A phenylalanine on a helix near the N-terminus marked the binding site of the target, a bacterial peptidase S24-like protein, and neighbouring strands supplied much of the remaining surface. Variants of a 64-residue minibinder were ranked against this site, each compared with the best design so far, the incumbent. All structures and changes in binding were computed, and none was measured.

Target sequence: MSETRINVETFKQNLNATGQDFKHNMSSEGSCSENEPYAMQVIDDSMEPEFAKGCVIVIDPTGIVRDGAYVFAIDDKDEYIFRQLRIVEGKYILVALNDDYEAIEISGMKRIEGVITQRSAGSYRPPNGKRRSYHKWYDK

Starting binder: HKYYIIVGNYLVIKIDPDITYAEFILNIKKLEEGDYSEEEKEEIKDFIDIAKSMFEELMKRKAQ

Here is the predicted structure of the unmutated complex.
Amino acid sequence: MSETRINVETFKQNLNATGQDFKHNMSSEGSCSENEPYAMQVIDDSMEPEFAKGCVIVIDPTGIVRDGAYVFAIDDKDEYIFRQLRIVEGKYILVALNDDYEAIEISGMKRIEGVITQRSAGSYRPPNGKRRSYHKWYDK
Amino acid sequence: HKYYIIVGNYLVIKIDPDITYAEFILNIKKLEEGDYSEEEKEEIKDFIDIAKSMFEELMKRKAQ
């Protein structure tokens, strides 16, 4: 008999897999539907300070997409990206919360894969109790 | 089914909607029993906390 075990070493690795590779592997998991929420780790500082590098987010593919939502999407280079959606005069703009990143226009709603509904506390805990964040729900 | 997905260079968690409480607890214990570096221990806690929250939401939906 064998048991399934997480490979923790892949937990530390670069999470820059292409959108096609990610979606293919997600859809090949047993009988799970594509509508099920899933969690993944934030890999860069583009969504700081709200989403610190290393924190875990939950993505709901059935979430309601609206102006200001945090979204998992496909960018203008066909790569998966995590951003805030702004809908301005009918245009869909992916905006990073970190000002060092440029906004990206996408063609529309079809580029949105899901809405972020939860964020973990993150893995960083500086001395003297300056906690970066707490587990948080994002709704509406 | 128990769903831990290794995709490229990262871990993604997806919970089988038919998972029982007993199965969920066993999976959590297996995650907690891994050999982790000190940095990894904090990240695994974050994943476990999120998995528990997702499981609670799943159980609420089943009770409705």

In the starting model, the binder's second strand formed a backbone hydrogen bond with target Ala39, while its second helix lay across target Phe11, Val56 and Val58. Residues below belong to the binder unless assigned to the target.

The first candidate, K30M+L31F, altered the first helix, where Lys30 grazed target Glu3 and Thr4 and Leu31 had no lasting contact. Predicted binding held steady, and the starting design was retained. In a shifted pose, Met30 lay against target Phe22 and Phe31 brushed it, with no evident benefit.

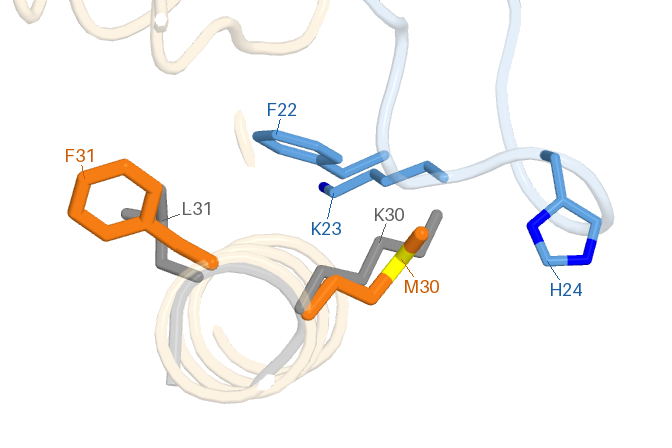
K30M+L31F near target Phe22, with old side chains in gray, new ones in orange and target residues in blue. Each close-up shows one of several predicted models, with close polar atoms joined by dashes; the description keeps to bonds found in a majority of the models.

Y36H+D46P replaced a loop tyrosine that lacked a stable partner and a second-helix aspartate that touched target Ser120 and hydrogen-bonded to the backbone of target Gly122. The pair was flagged for a predicted loss of affinity. No reliable pose emerged, but proline lacks an amide hydrogen and may have disrupted the helix.

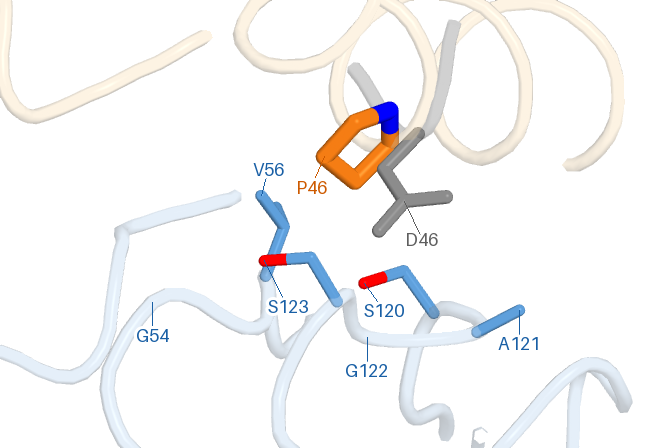
D46P with target Val56, Ser120 and Gly122.

F47L+S53N changed two second-helix residues: Phe47 rested on target Phe11, Gln41 and Val56, and Ser53 hydrogen-bonded to target Gln118. In models of the complex, this candidate bound less favorably than the incumbent. Its placement was uncertain, and either reduced hydrophobic bulk or an altered hydrogen bond could have been responsible.

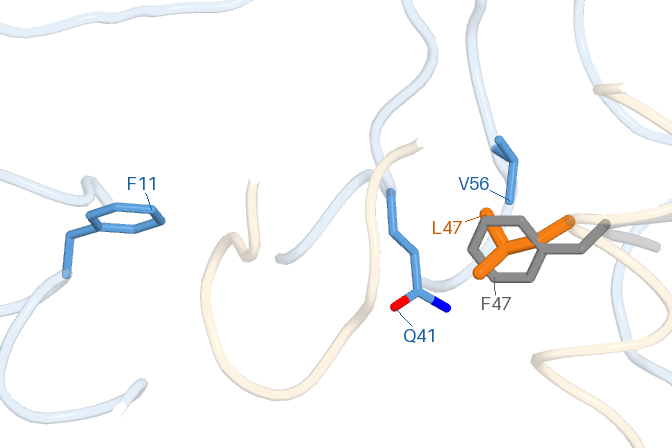
F47L with target Phe11, Gln41 and Val56.

Y36M+F47L combined the same replacement of Phe47 with a mutation of the unengaged loop tyrosine. The target was predicted to find this binder a far looser partner. Again no dependable pose was obtained. The shared F47L suggested that leucine filled the ring's space poorly, although that did not explain the larger loss.

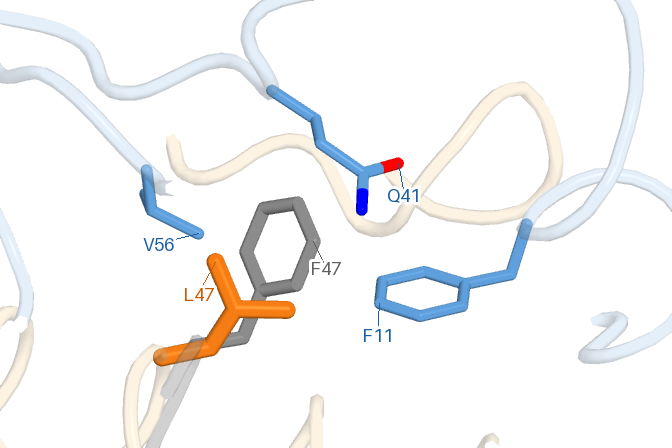
F47L overlaid on the earlier design's pose, beside target Phe11, Gln41 and Val56.

G34T+E42W exchanged a loop glycine without steady contacts and a second-helix glutamate that formed a salt bridge with target Arg125. The pair appeared neutral for predicted binding and was not kept. Trp42 settled against target Tyr124, and as the pose moved, Asp16 gained a hydrogen bond to the backbone of target Gly30. The binder's strands lost packing with target Phe22 and Met26, so gains and losses may have cancelled.

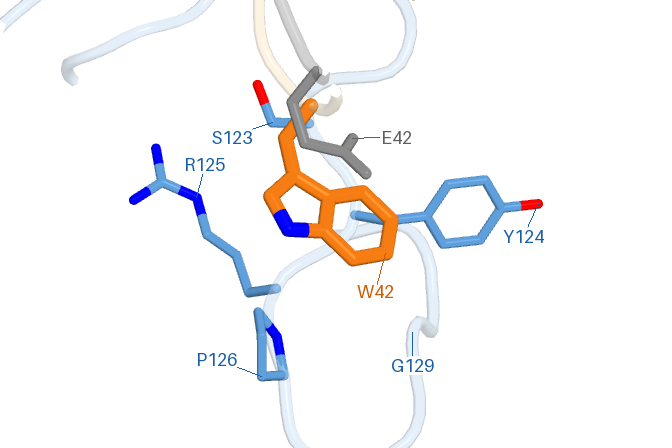
E42W with target Tyr124 and Arg125.

Y10A+I50T involved Tyr10, on the second strand against target Met40, and Ile50, on the second helix against target Val56, Val58 and Ser120. Carrying both, the binder was expected to be weaker than the incumbent. It could not be placed reliably. Removing a ring and putting a hydroxyl beside two valines could each have cost hydrophobic packing.

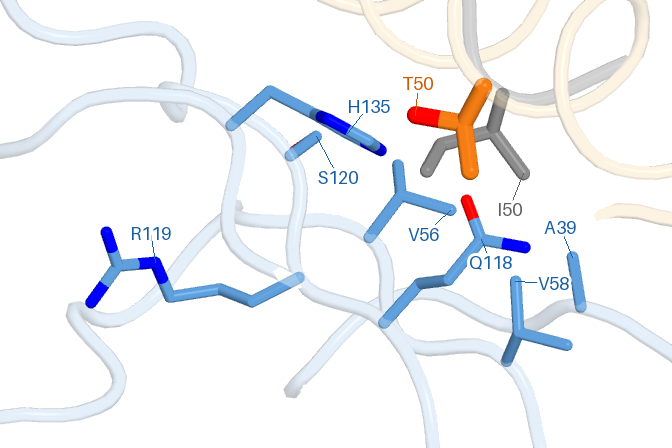
I50T overlaid on the earlier design's pose, near target Val56, Val58 and Ser120.

Y4F+E43D changed first-strand Tyr4, which touched target Ile6, and second-helix Glu43, which hydrogen-bonded to target Gln41. Predicted binding improved, and this candidate became the incumbent. In a new pose, Phe4 met target Phe11 and Leu15, nonpolar partners suited to a ring without a hydroxyl. Asp43 kept the hydrogen bond and added contact with target Ile6, so neither mutation could be credited alone.

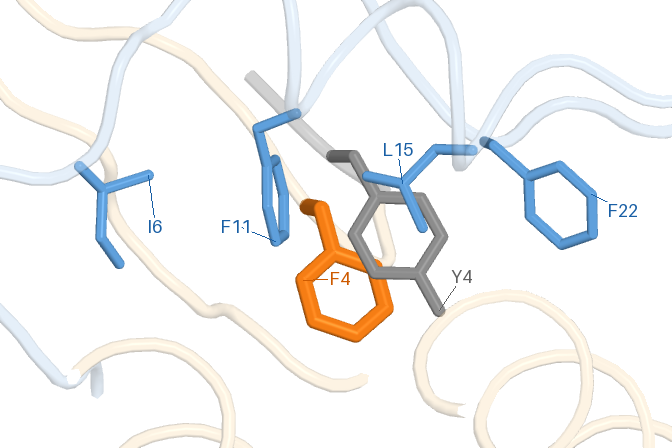
Y4F with target Ile6, Phe11 and Leu15.

D43E+F47L lengthened that aspartate again and replaced Phe47, which now contacted target Ile6, Met40, Gln41 and Val56. The prediction pointed to lower affinity. The pose shifted, and Glu43 traded target Gln41 for hydrogen bonds to the backbone of target Arg5 and Ile6. Leu47 retained only target Ile6 and Val56, again suggesting that it was too small.

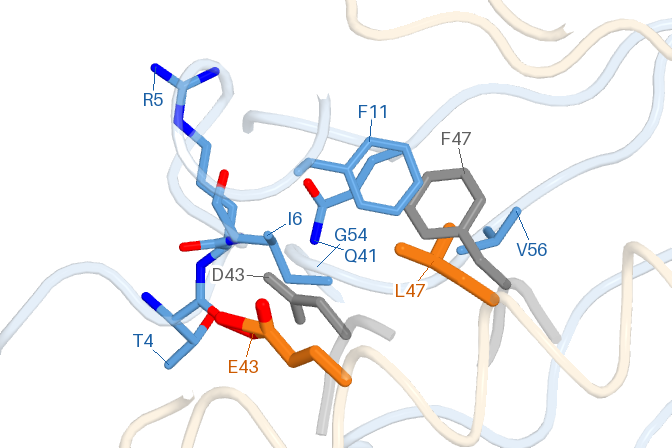
D43E+F47L with target Arg5, Ile6, Gln41 and Val56.

L31K+G34S altered Leu31, which in the incumbent lay against target Phe11 and Leu15, and Gly34, which skimmed target Asn14. The modelled complex was less favorable than the incumbent's. Neither new residue held a contact, and the displaced second strand lost packing with target Phe11, Tyr38 and Met40. A charged lysine probably suited the nonpolar patch poorly, though serine may also have constrained the loop.

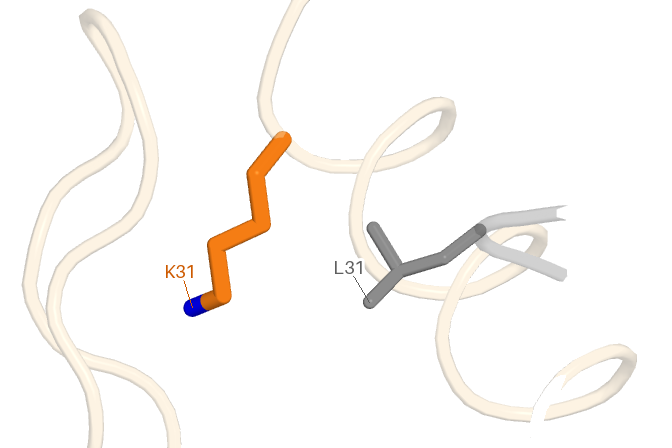
L31K with the old binder overlaid on the new pose and no target residue near enough to draw.

F4Y+I15Y returned a hydroxyl to the ring facing target Phe11 and Leu15 and enlarged a second-strand residue that had no regular partner. So modified, the binder was predicted to hold the target more loosely. The pose changed: Tyr4 only grazed target Phe22, Tyr15 remained unengaged, and Phe47 lost target Met40. Either mutation could have caused the rearrangement.

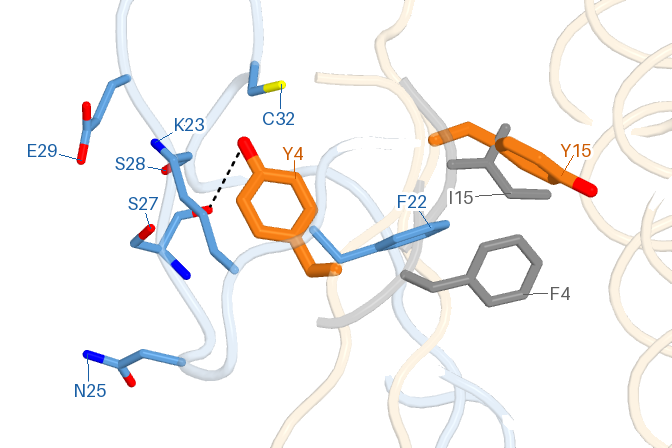
F4Y+I15Y with target Phe22, Asn25 and Glu29.

F4A+K45Y removed the same ring from target Phe11 and Leu15 and replaced Lys45, a second-helix residue without persistent contacts. Computed binding seemed unaffected, and the incumbent stayed. Ala4 brushed target Asn25, Tyr45 found no partner, and in the shifted pose Asp46 gained hydrogen bonds to target Ser120 and Gly122. These may have compensated, but a ring at position 4 was evidently not essential.

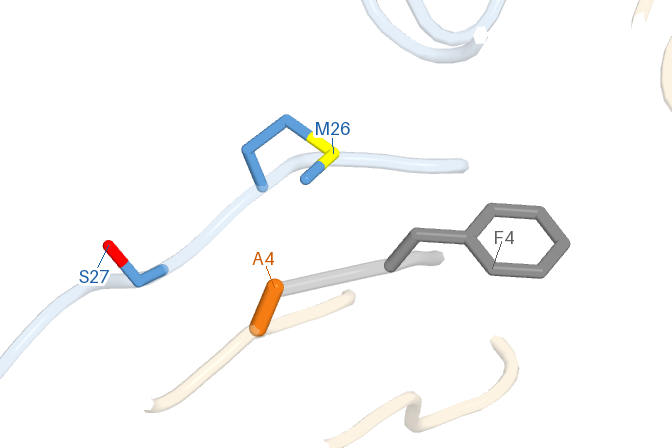
F4A near target Met26 and Ser27, with the old binder overlaid on the new pose.

I5F+I13M changed one residue on each strand. Ile5 had no steady contact in the incumbent, whereas Ile13 made the backbone hydrogen bond with target Ala39. With these mutations the binder was expected to be stronger, and both were carried forward. Phe5 reached target Asn25, Met13 packed against target Ala39 while keeping the bond, and Asp46 gained target Val56. Added packing was a plausible cause, though the two contributions were not separated.

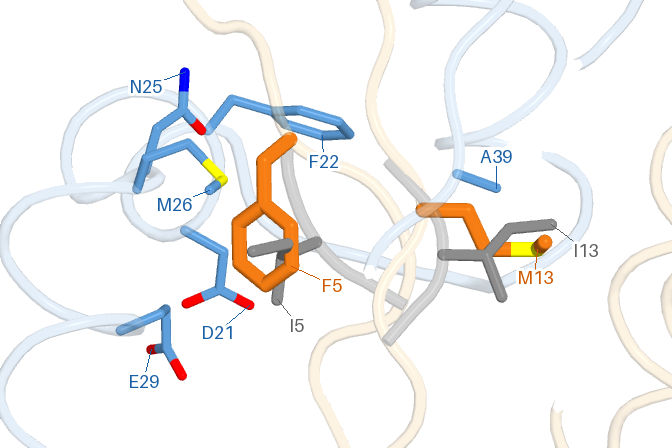
I5F+I13M with target Phe22, Asn25 and Ala39.

K2I+D43E replaced first-strand Lys2, which touched target Asp21, and Asp43, which by then contacted target Ile6, hydrogen-bonded to target Gln41 and formed salt bridges with target Arg5 and Arg125. Predicted binding improved, making this the incumbent. Ile2 merely skimmed target Leu15, Glu43 only rested against target Gln41, and Met54 lost target Pro37. These contacts did not explain the gain.

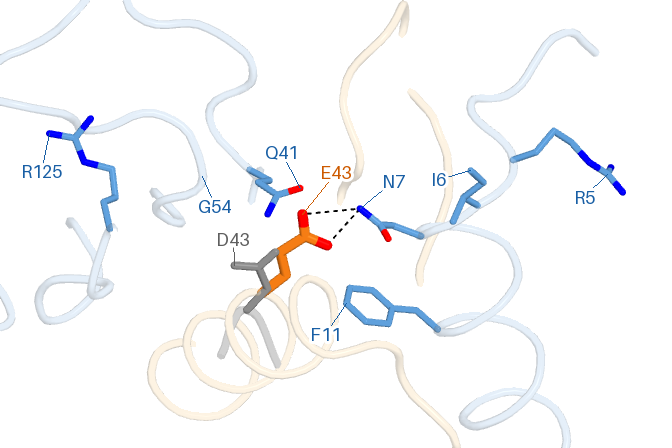
D43E with target Arg5, Gln41 and Arg125.

L11T+M13I altered the second strand, where Leu11 lay against target Phe11 and shared a backbone hydrogen bond with target Gln41, and Met13 engaged target Ala39. The calculation signalled a large loss of affinity. Ile13 preserved its predecessor's contacts, but Thr11 lost both interactions and made only glancing ones. The short, polar threonine was therefore the likelier cause.

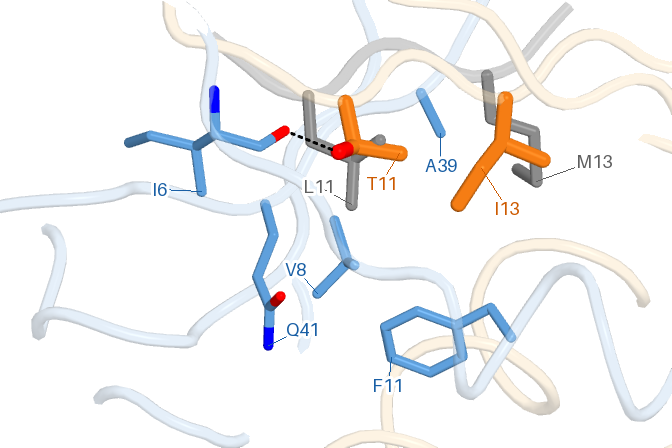
L11T+M13I with target Phe11, Ala39 and Gln41.

G34S+F47V changed Gly34, which grazed target Asn14, and Phe47, seated against target Phe11, Gln41 and Val56. When modelled with the target, this candidate bound less favorably than the incumbent. The pose moved and Ser34 hydrogen-bonded to target Asn14, but Val47 scarcely reached target Ile6 and Val56. Loss of the ring probably outweighed the new contacts.

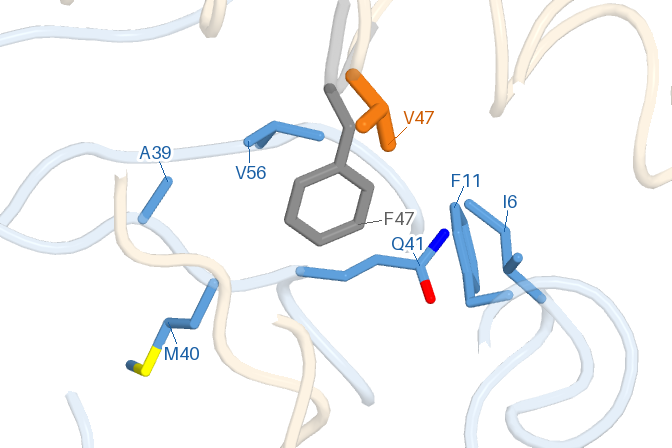
F47V with target Ile6, Phe11 and Val56.

I6F+E43D replaced first-strand Ile6, which contacted target Val8, and Glu43, which leaned on target Gln41. The target was predicted to find this binder an essentially unchanged partner, and the incumbent was retained. Phe6 held no contact, while Asp43 hydrogen-bonded to target Gln41 and formed a salt bridge with target Arg125, possibly offsetting the lost packing.

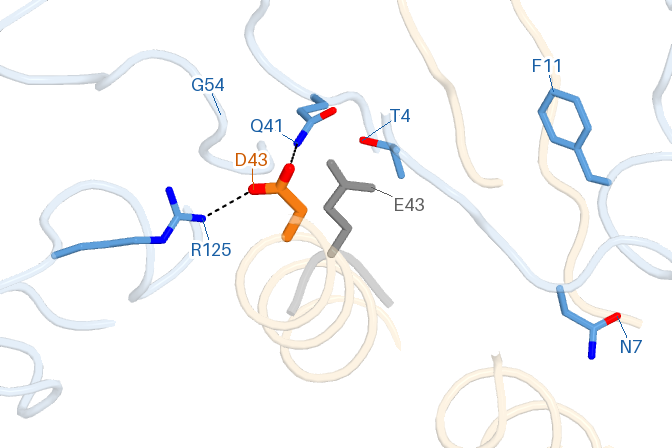
E43D with target Gln41 and Arg125.

The best design overall carried K2I+Y4F+I5F+I13M, with position 43 back at glutamate. Its predicted binding was far better than that of the start, and its interface was modelled with confidence.

Final binder: HIYFFIVGNYLVMKIDPDITYAEFILNIKKLEEGDYSEEEKEEIKDFIDIAKSMFEELMKRKAQ

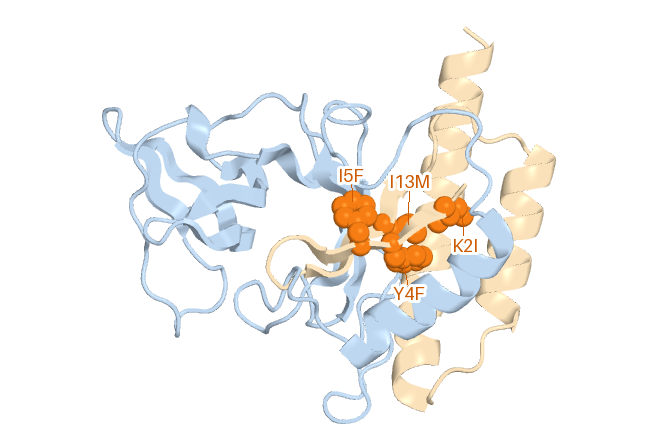
The final complex, with the target in pale blue, the binder in pale orange and side chains that differ from the start as orange spheres.

Overall, the predictions favored a binder that paired a strand with the backbone of target Ala39 and Gln41 and surrounded target Phe11 with nonpolar side chains. Leucine at position 11 and a large aromatic at 47 had the strongest support, although no mutation was tested alone. Tyr10 against target Met40 and Ile50 against target Val56 and Val58 also appeared worth preserving, as did a hydrophobic residue at 31. Ile2, Phe4, Phe5 and Met13 accompanied gains, but alanine was tolerated at 4, and position 43 showed no consistent preference between aspartate and glutamate. The predictions argued against smaller side chains at 10 and 47, threonine at 11 or 50, lysine at 31, serine at 34 and proline within the second helix. Extra hydrogen bonds or salt bridges were not a dependable route to better predicted binding.